# Nanobody variants against a bacterial MIP18 family-like protein

The target is a bacterial MIP18 family-like domain-containing protein: MATVDEVRAALRQVIDPEIGHNLVDLGLIYGIDVEEDRVGVTMTFSTPGCPMHDVLVTGVERVVRALPGVSKVDVKVVWDPPWHPGMMADSVRKALGR

The starting nanobody, numbered sequentially rather than by an antibody scheme, is: QWQLVESGGGLVQAGGSLRLSCTASGFTSIITIMGWYRQTAGNEREWVAFINSDGRAGYADSVKGRFTISRDNAKNTVYLQMNSLKPEDTAVYYCAAVRYRRFDTNYYWGQGTPVTVSS

Predicted starting complex, target first:
Amino acid sequence: MATVDEVRAALRQVIDPEIGHNLVDLGLIYGIDVEEDRVGVTMTFSTPGCPMHDVLVTGVERVVRALPGVSKVDVKVVWDPPWHPGMMADSVRKALGR
Amino acid sequence: QWQLVESGGGLVQAGGSLRLSCTASGFTSIITIMGWYRQTAGNEREWVAFINSDGRAGYADSVKGRFTISRDNAKNTVYLQMNSLKPEDTAVYYCAAVRYRRFDTNYYWGQGTPVTVSS
Repeated sequence: MATVDEVRAALRQVIDPEIGHNLVDLGLIYGIDVEEDRVGVTMTFSTPGCPMHDVLVTGVERVVRALPGVSKVDVKVVWDPPWHPGMMADSVRKALGR
Repeated sequence: QWQLVESGGGLVQAGGSLRLSCTASGFTSIITIMGWYRQTAGNEREWVAFINSDGRAGYADSVKGRFTISRDNAKNTVYLQMNSLKPEDTAVYYCAAVRYRRFDTNYYWGQGTPVTVSS
């Protein structure tokens, strides 16, 4: 059974190609839920309607599915609360001038 | 039995400050996001500020620079420091906790604490 920490670590492999930082450090991962071999990831985006959203969701599914003991991944996109630049890790915020 | 208890509301003159607090108890799992919403008569509840489990925060544009949200994990308490208050900040302020599950999202609300800012 994968742990929440293992899932979070795997999600750092998914890079937003426009920003060049991983989804975890960008603060886009709102929740991780692990139940036996099933993993739920709740995430958001900085802007609605971006065509890259489907690509990023697929990337999330793939890296989590690759973890030992994971057979099912469900990714949920939410918009509340709205993402805010303050959600980024300090190092990313400094790198982007925020 | 979970509980969210707000305190700190009241009447204050414009330009003044208030500090709201919200203590969470009875939750058996990690609450990823806690925050504050507010509601005026005849309007939908609007978000004000939120803070994640890592202490990173976001703010509505209308309060940015004036309000600061913080979290004391030892006390299971979230604070909203409200400075430079305006009459437009008059509302009932609700503490919220958000729990994301695989197939649902659960919002947990406090009873609300009224804030009145007089001109």

Every structure and binding change here is a computer prediction, not an experimental observation.

1. The first trial is F50D/Y107H. The binder's F50, in CDR2, rests against target P81, P82 and M87, while its Y107, in CDR3, hydrogen-bonds to target D80. Which is predicted to bind more tightly, the variant or the start? The start, by a wide margin, so it remains the working design. The variant cannot be placed reliably on the target. Putting a charge against two prolines and a methionine is probably costly, though either swap could be responsible.

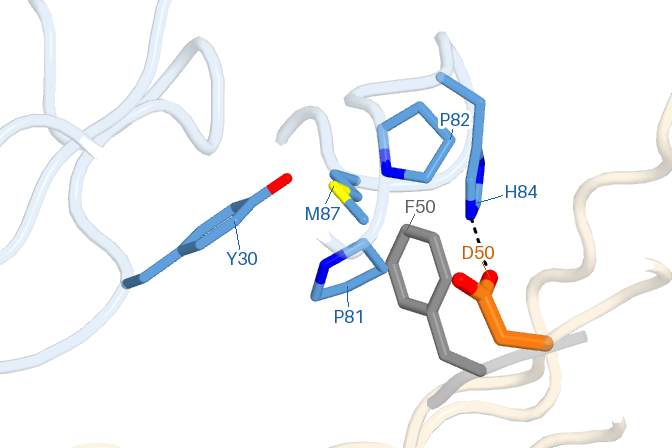
F50D beside target P81, P82 and M87, with the old side chain in gray, the new one in orange and target residues in blue. These views use one predicted model apiece and draw its polar contacts as dashes; the discussion ignores those that don't recur across predictions.

2. R56W/A57H changes two neighbors in CDR2. R56 lies along target M87, M88 and A89 and hydrogen-bonds to the M87 backbone; A57 only grazes target H84, G86 and M87. Could the pair give the binder a tighter hold? No, the predicted hold is far looser. No dependable binding arrangement emerges. Two bulky rings may be hard to fit against this target loop, but their effects cannot be separated.

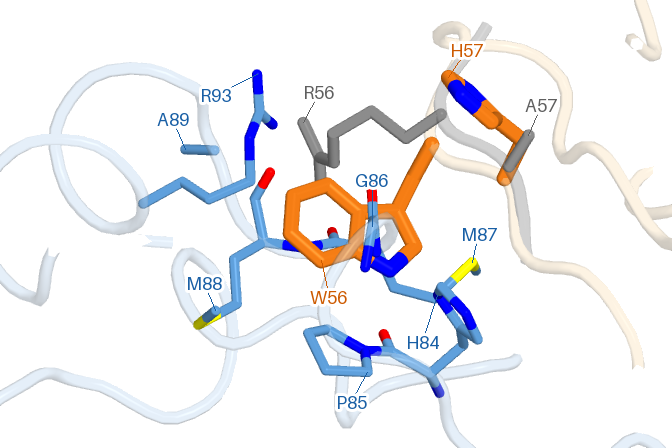
R56W/A57H, laid onto the earlier design's pose, near target H84, G86, M87, M88 and A89.

3. V98I lengthens a CDR3 side chain that has no consistent contact with the target. Does it help or hurt? It helps predicted binding, and joins the working design. I98 just reaches target D80 and P81. The extra carbon may fill a little space at the edge of the interface or steady the loop, though such light contact leaves the reason uncertain.

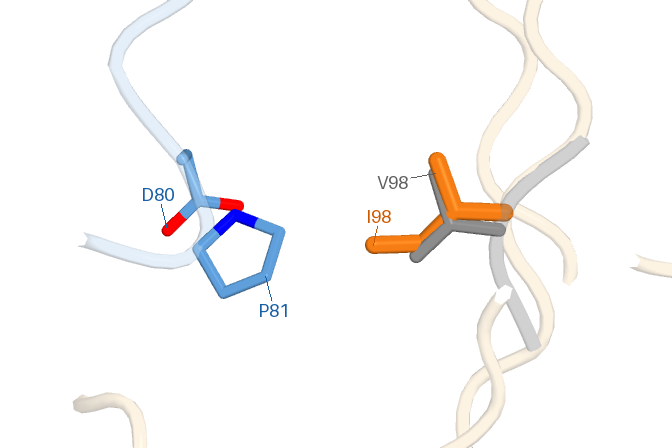
V98I with target D80 and P81.

4. S53R puts a long, positive side chain in CDR2, where the serine makes no lasting target contact. Is it deleterious to binding? No, it is predicted to be neutral, and the working design keeps S53. The new arginine sits near the like-charged target R8, and binder R102 loses a salt bridge to target E35. Both changes look unfavorable, but apparently neither matters much here.

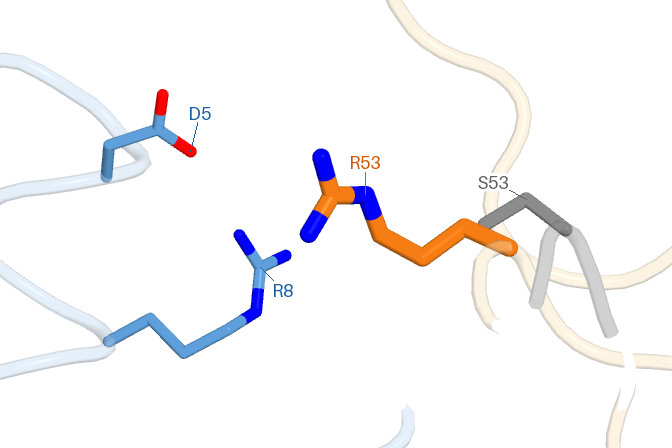
S53R with target D5 and R8.

5. F103M/N106D alters CDR3, where F103 leans on target D74 and N106 has no regular partner on the target. Between this variant and the working design, which should bind more tightly? The variant, according to the prediction, so both swaps carry forward. M103 still meets target D74, and D106 makes no steady contact. Nearby, binder Y100 gains packing against target G31, and binder R102 against target D33. The loop may settle more snugly, but neither swap can take the credit alone.

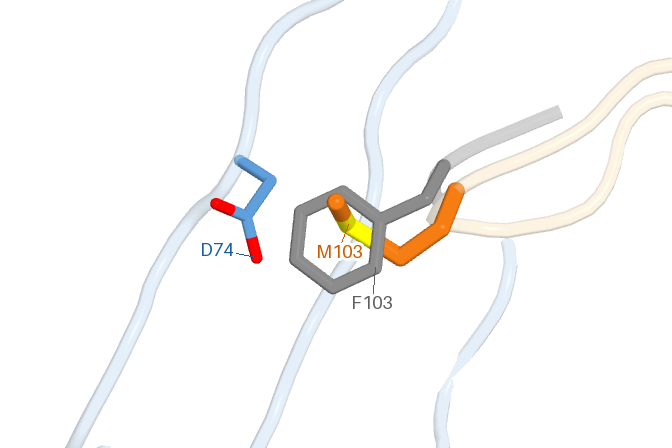
F103M with target D74.

6. D104G/Y107R changes two more CDR3 residues. D104 hydrogen-bonds through its backbone to target K76, and Y107 hydrogen-bonds to target D80. Could these swaps tighten the hold? No, the computed hold stays similar, and neither is kept. G104 preserves the backbone bond. R107 forms a salt bridge with target D80 and bonds to its backbone, while the binder's framework residue Y37 loses its packing there. The gains and losses may simply cancel.

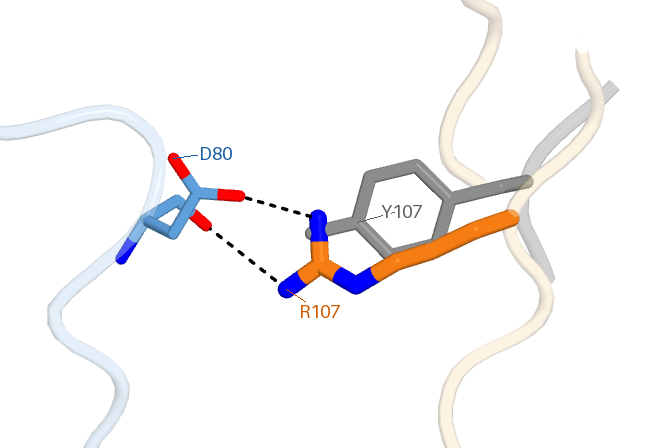
Y107R with target D80.

7. T32D adds a negative charge to CDR1, where the threonine lightly brushes target Y30. Is that a help or a hindrance? A help, in the model, and D32 enters the working design. It makes only faint contact with target Y30, G31 and I32, but a salt bridge appears between binder R99 and target D33. The benefit may therefore be indirect, with the aspartate helping to position R99 in the neighboring loop.

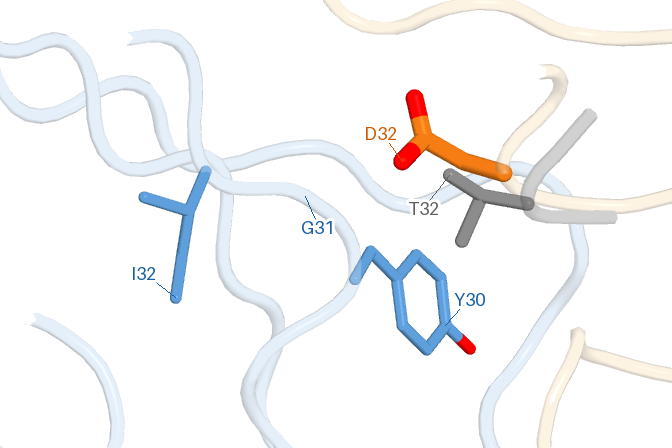
T32D with target Y30, G31 and I32.

8. G58D gives a side chain to a CDR2 glycine that skims target H84 and M87. Is the swap deleterious? Yes, it is predicted to be severely so. This is despite new contacts: D58 presses against target H84, G86 and M87 and hydrogen-bonds to the backbone of the first two. Binder W47 also reaches target H84, while binder Y100 loses target V78. Crowding, or the cost of stripping water from a charge, probably outweighs the added bonds.

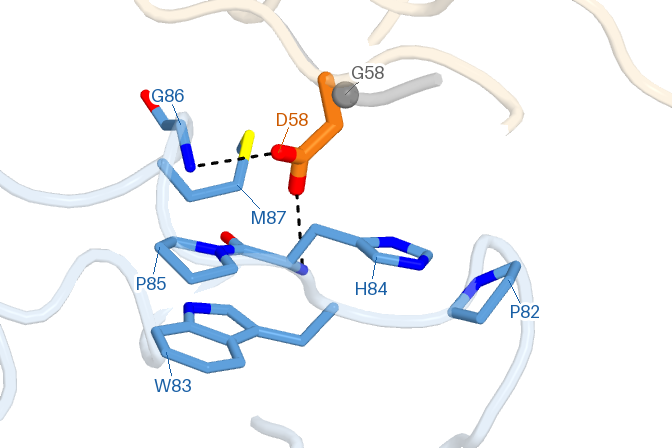
G58D beside the target stretch from P82 to M87.

9. G58A adds only a methyl group to the same glycine beside target H84 and M87. Which binds more tightly, this variant or the working design? The prediction favors the working design. A58 packs against both target residues and binder W47 again meets target H84, but the bridge from binder R99 to target D33 disappears. Even a small side chain here may nudge the binder out of position.

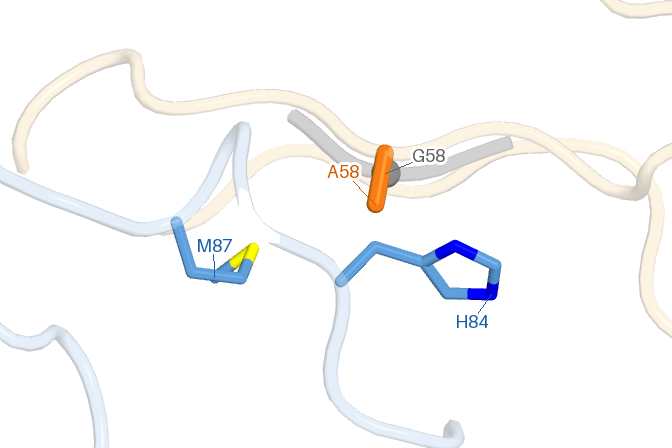
G58A with target H84 and M87.

10. Y100V shrinks a CDR3 residue that spreads over target Y30, G31, T42 and V78 and hydrogen-bonds to the backbone of target D80. Could valine give a firmer grip? No, the modelled grip is much weaker. V100 retains only target G31 and T42. Some contacts appear elsewhere, including a salt bridge from binder D104 to target K76, but binder I33, R99 and R101 lose their links to target P81, D33 and K76, respectively. Valine seems too short to cover this patch of strands.

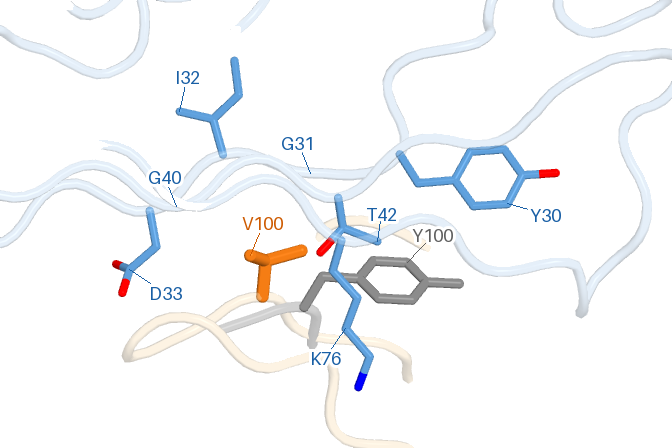
Y100V with target Y30, G31, D33, T42 and K76.

11. G58L places a large hydrophobic side chain where the CDR2 glycine scarcely meets target H84 and M87. Does it help or hurt? It hurts predicted binding badly. L58 lies against target P81 and M87, and binder K64 gains a hydrogen bond to target H84. However, binder F50 loses target M87, binder I33 loses target Y30, and the binder's R99 bridge breaks. With charged, small and greasy replacements all losing, lack of room is the simplest inference.

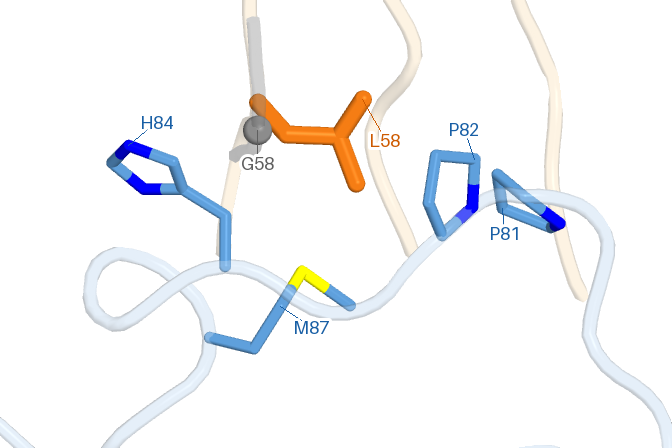
G58L with target P81, P82, H84 and M87.

12. Y100I puts a branched side chain in place of the CDR3 tyrosine that covers target Y30, G31, T42 and V78 and bonds to target D80. Is this deleterious to binding? Yes, the predicted loss is large. I100 keeps the first three contacts but misses V78 and the bond to D80. The binder's R99 bridge also goes, as does packing between its R102 and target D74. Hydrophobic bulk apparently cannot replace the reach of a flat ring.

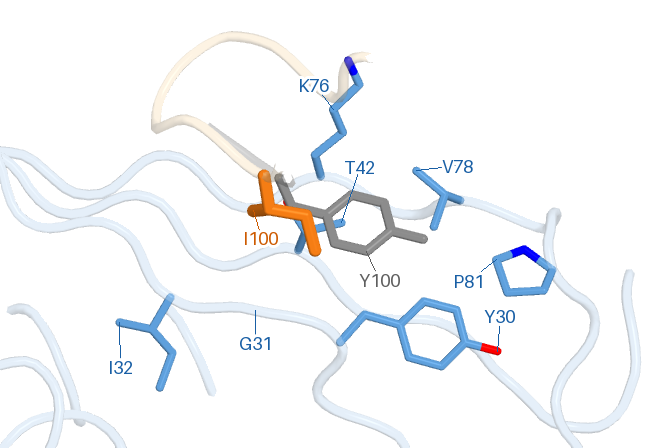
Y100I with target Y30, G31, T42 and V78.

13. D54E/Y100F lengthens a CDR2 residue with no stable target contact and removes the hydroxyl from Y100, which bonds to the backbone of target D80. Does the variant or the working design bind more tightly? Neither; they look equivalent in the model, and the swaps are left out. E54 stays off the interface. F100 loses the hydrogen bond but still covers target Y30, G31, T42 and V78, suggesting that the ring matters more than the hydroxyl.

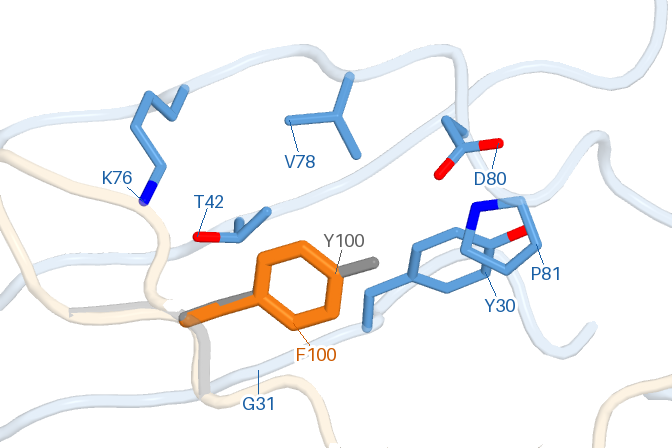
Y100F with target Y30, G31, T42, V78 and D80.

14. D32A/Y59H changes two binder residues at the fringe of the interface. D32 in CDR1 brushes target Y30, G31 and I32, and Y59 in CDR2 grazes target H84. Could the pair strengthen the hold? No, a much looser hold is expected. A32 brushes only target Y30, while H59 still grazes H84. Binder R99 loses its bridge to target D33, and binder Y100 slips off target V78. This fits a supporting role for D32, although Y59H may share the blame.

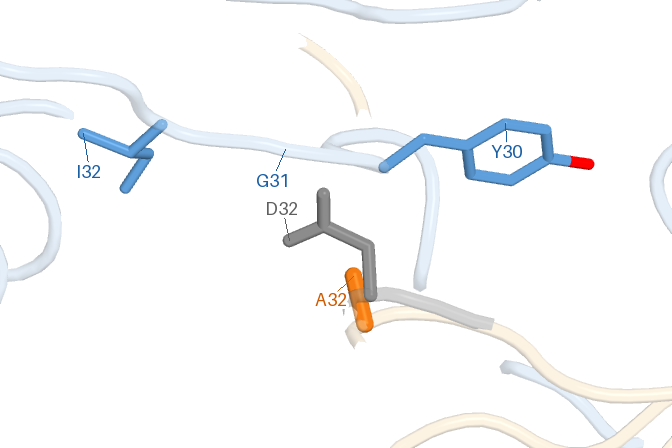
D32A with target Y30, G31 and I32.

15. D32I on its own replaces the CDR1 aspartate, in light contact with target Y30, G31 and I32, with a hydrophobic residue. Does binding gain or suffer? It is predicted to suffer greatly. The new isoleucine just touches target Y30, and the bridge from binder R99 to target D33 is again missing. Of the residues tried here, only aspartate comes with that bridge, which suggests its charge helps organize the binder's loops.

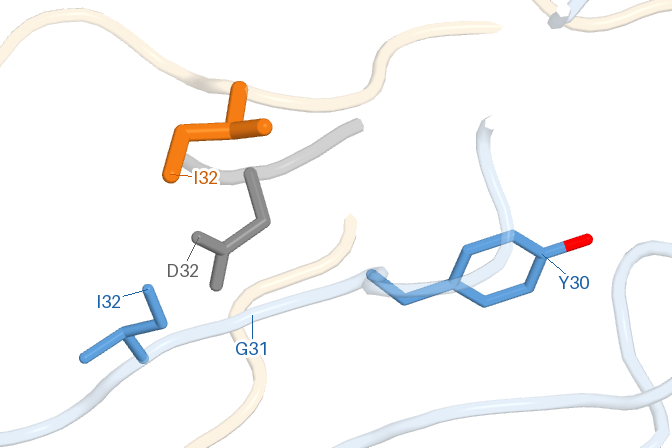
The binder's D32I with target Y30, G31 and I32.

16. R56Y/Y100N alters both CDR2 and CDR3. R56 runs along target M87, M88 and A89, Y100 covers target Y30, G31, T42 and V78, and each hydrogen-bonds to the target backbone. Is the combination deleterious? Yes, strongly, according to the prediction. The modelled complex is too uncertain to read contacts from. A small polar residue at 100 probably gives up the ring's packing, but the part played by R56Y is unknown.

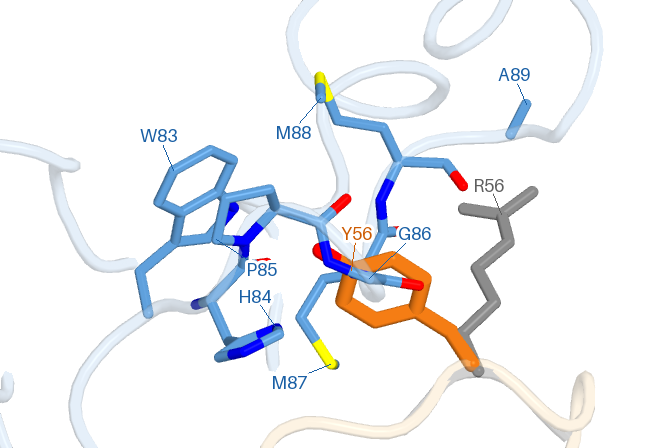
R56Y, laid onto the earlier design's pose, beside the target stretch from W83 to A89.

17. D104G, this time alone, removes the side chain of the CDR3 residue whose backbone bonds to target K76. Set against the working design, which is the tighter binder? Neither; their predicted binding is about equal, so D104 stays. G104 makes the same backbone bond, which needs no side chain and may explain the tolerance. Binder M103 loses its contact with target D74, and binder T105 its bond to target K76, at no apparent cost.

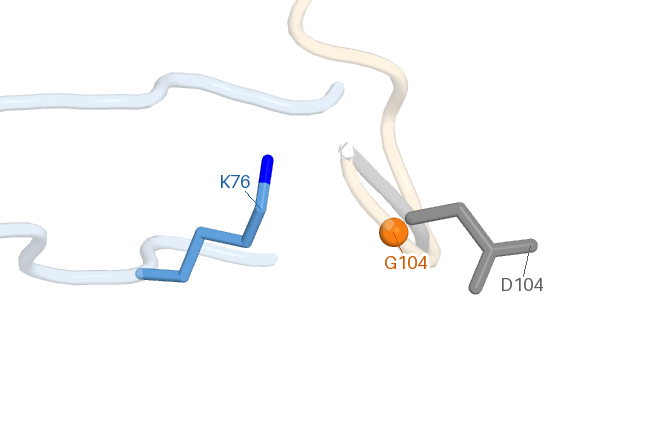
D104G with target K76.

18. I33L/R101K makes two conservative swaps. I33 in CDR1 sits against target Y30 and P81, and R101 in CDR3 bonds through its backbone to target K76. Could they give a tighter hold? No, the predicted hold is much the same, and the working design is unchanged. L33 and K101 reproduce the old contacts, probably because leucine offers a similar hydrophobic surface and lysine keeps both the backbone and the charge.

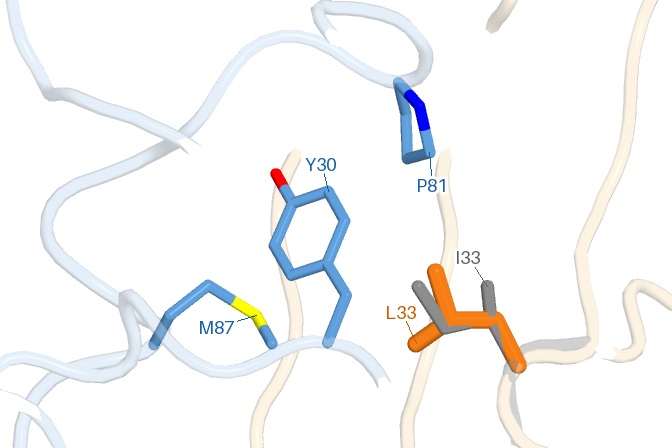
I33L with target Y30, P81 and M87.

19. R102H replaces a CDR3 arginine that stretches across target D33, E35, R38, V39, G40 and D74. It forms salt bridges with E35 and D74 despite the positive R38 nearby, and its backbone bonds to D33. Does histidine help or hurt? It hurts computed binding, so R102 stays. H102 keeps the backbone bond, touches target R38 and D74 and hydrogen-bonds to D74, but both salt bridges vanish. A shorter, mostly uncharged side chain seems less able to span the two acids.

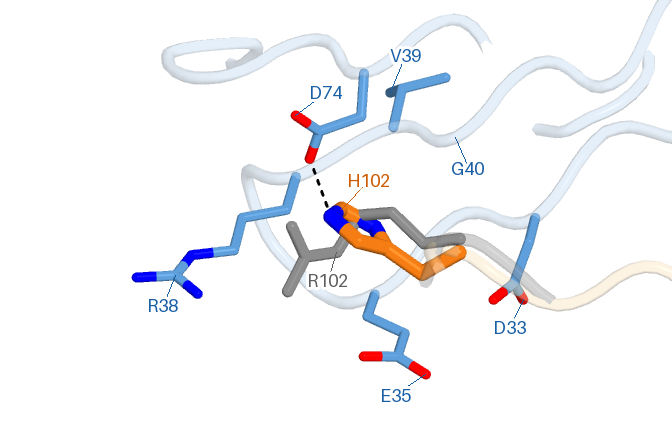
R102H with target D33, E35, R38, V39, G40 and D74.

The best design overall carries T32D/V98I/F103M/N106D and is predicted to bind far better than the start, with a confidently modelled interface: QWQLVESGGGLVQAGGSLRLSCTASGFTSIIDIMGWYRQTAGNEREWVAFINSDGRAGYADSVKGRFTISRDNAKNTVYLQMNSLKPEDTAVYYCAAIRYRRMDTDYYWGQGTPVTVSS

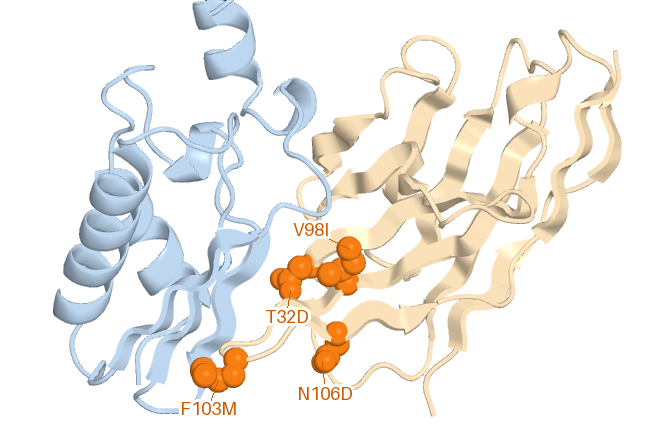
The whole final complex, with the target in pale blue, the binder in pale orange and side chains that differ from the start as orange spheres.

So what does this target want from a binder? Against its strands, the predictions favor an aromatic ring at binder position 100, broad enough to cover target Y30, G31, T42 and V78. Tyrosine serves, phenylalanine appears to as well, and valine and isoleucine fall far short. They also favor a long, positive side chain at 102 to reach target E35 and D74, and aspartate at 32, which seems to support the bridge from binder R99 to target D33. Isoleucine is preferred to valine at 98, and M103 and D106 are favored as a pair. Positions 101 and 104 bond to target K76 through their backbones and tolerate the swaps tried.

Along the target stretch from D80 to A89, the favored design keeps hydrophobic I33, W47 and F50 on the patch formed by target Y30, P81, P82 and M87. Binder N52 and R56 also meet target M87, while binder Y37 and Y107 hydrogen-bond to target D80. None of these is changed alone, so their individual worth is less certain. Position 58 does best as glycine.

The predictions argue against adding a side chain at 58, losing the ring at 100, or removing the charge at 32 or 102. The paired swaps also suggest caution with a charge at 50 and bulky rings at 56 and 57. Extra contacts do not guarantee better predicted binding, and a residue that hardly touches the target can still matter a great deal.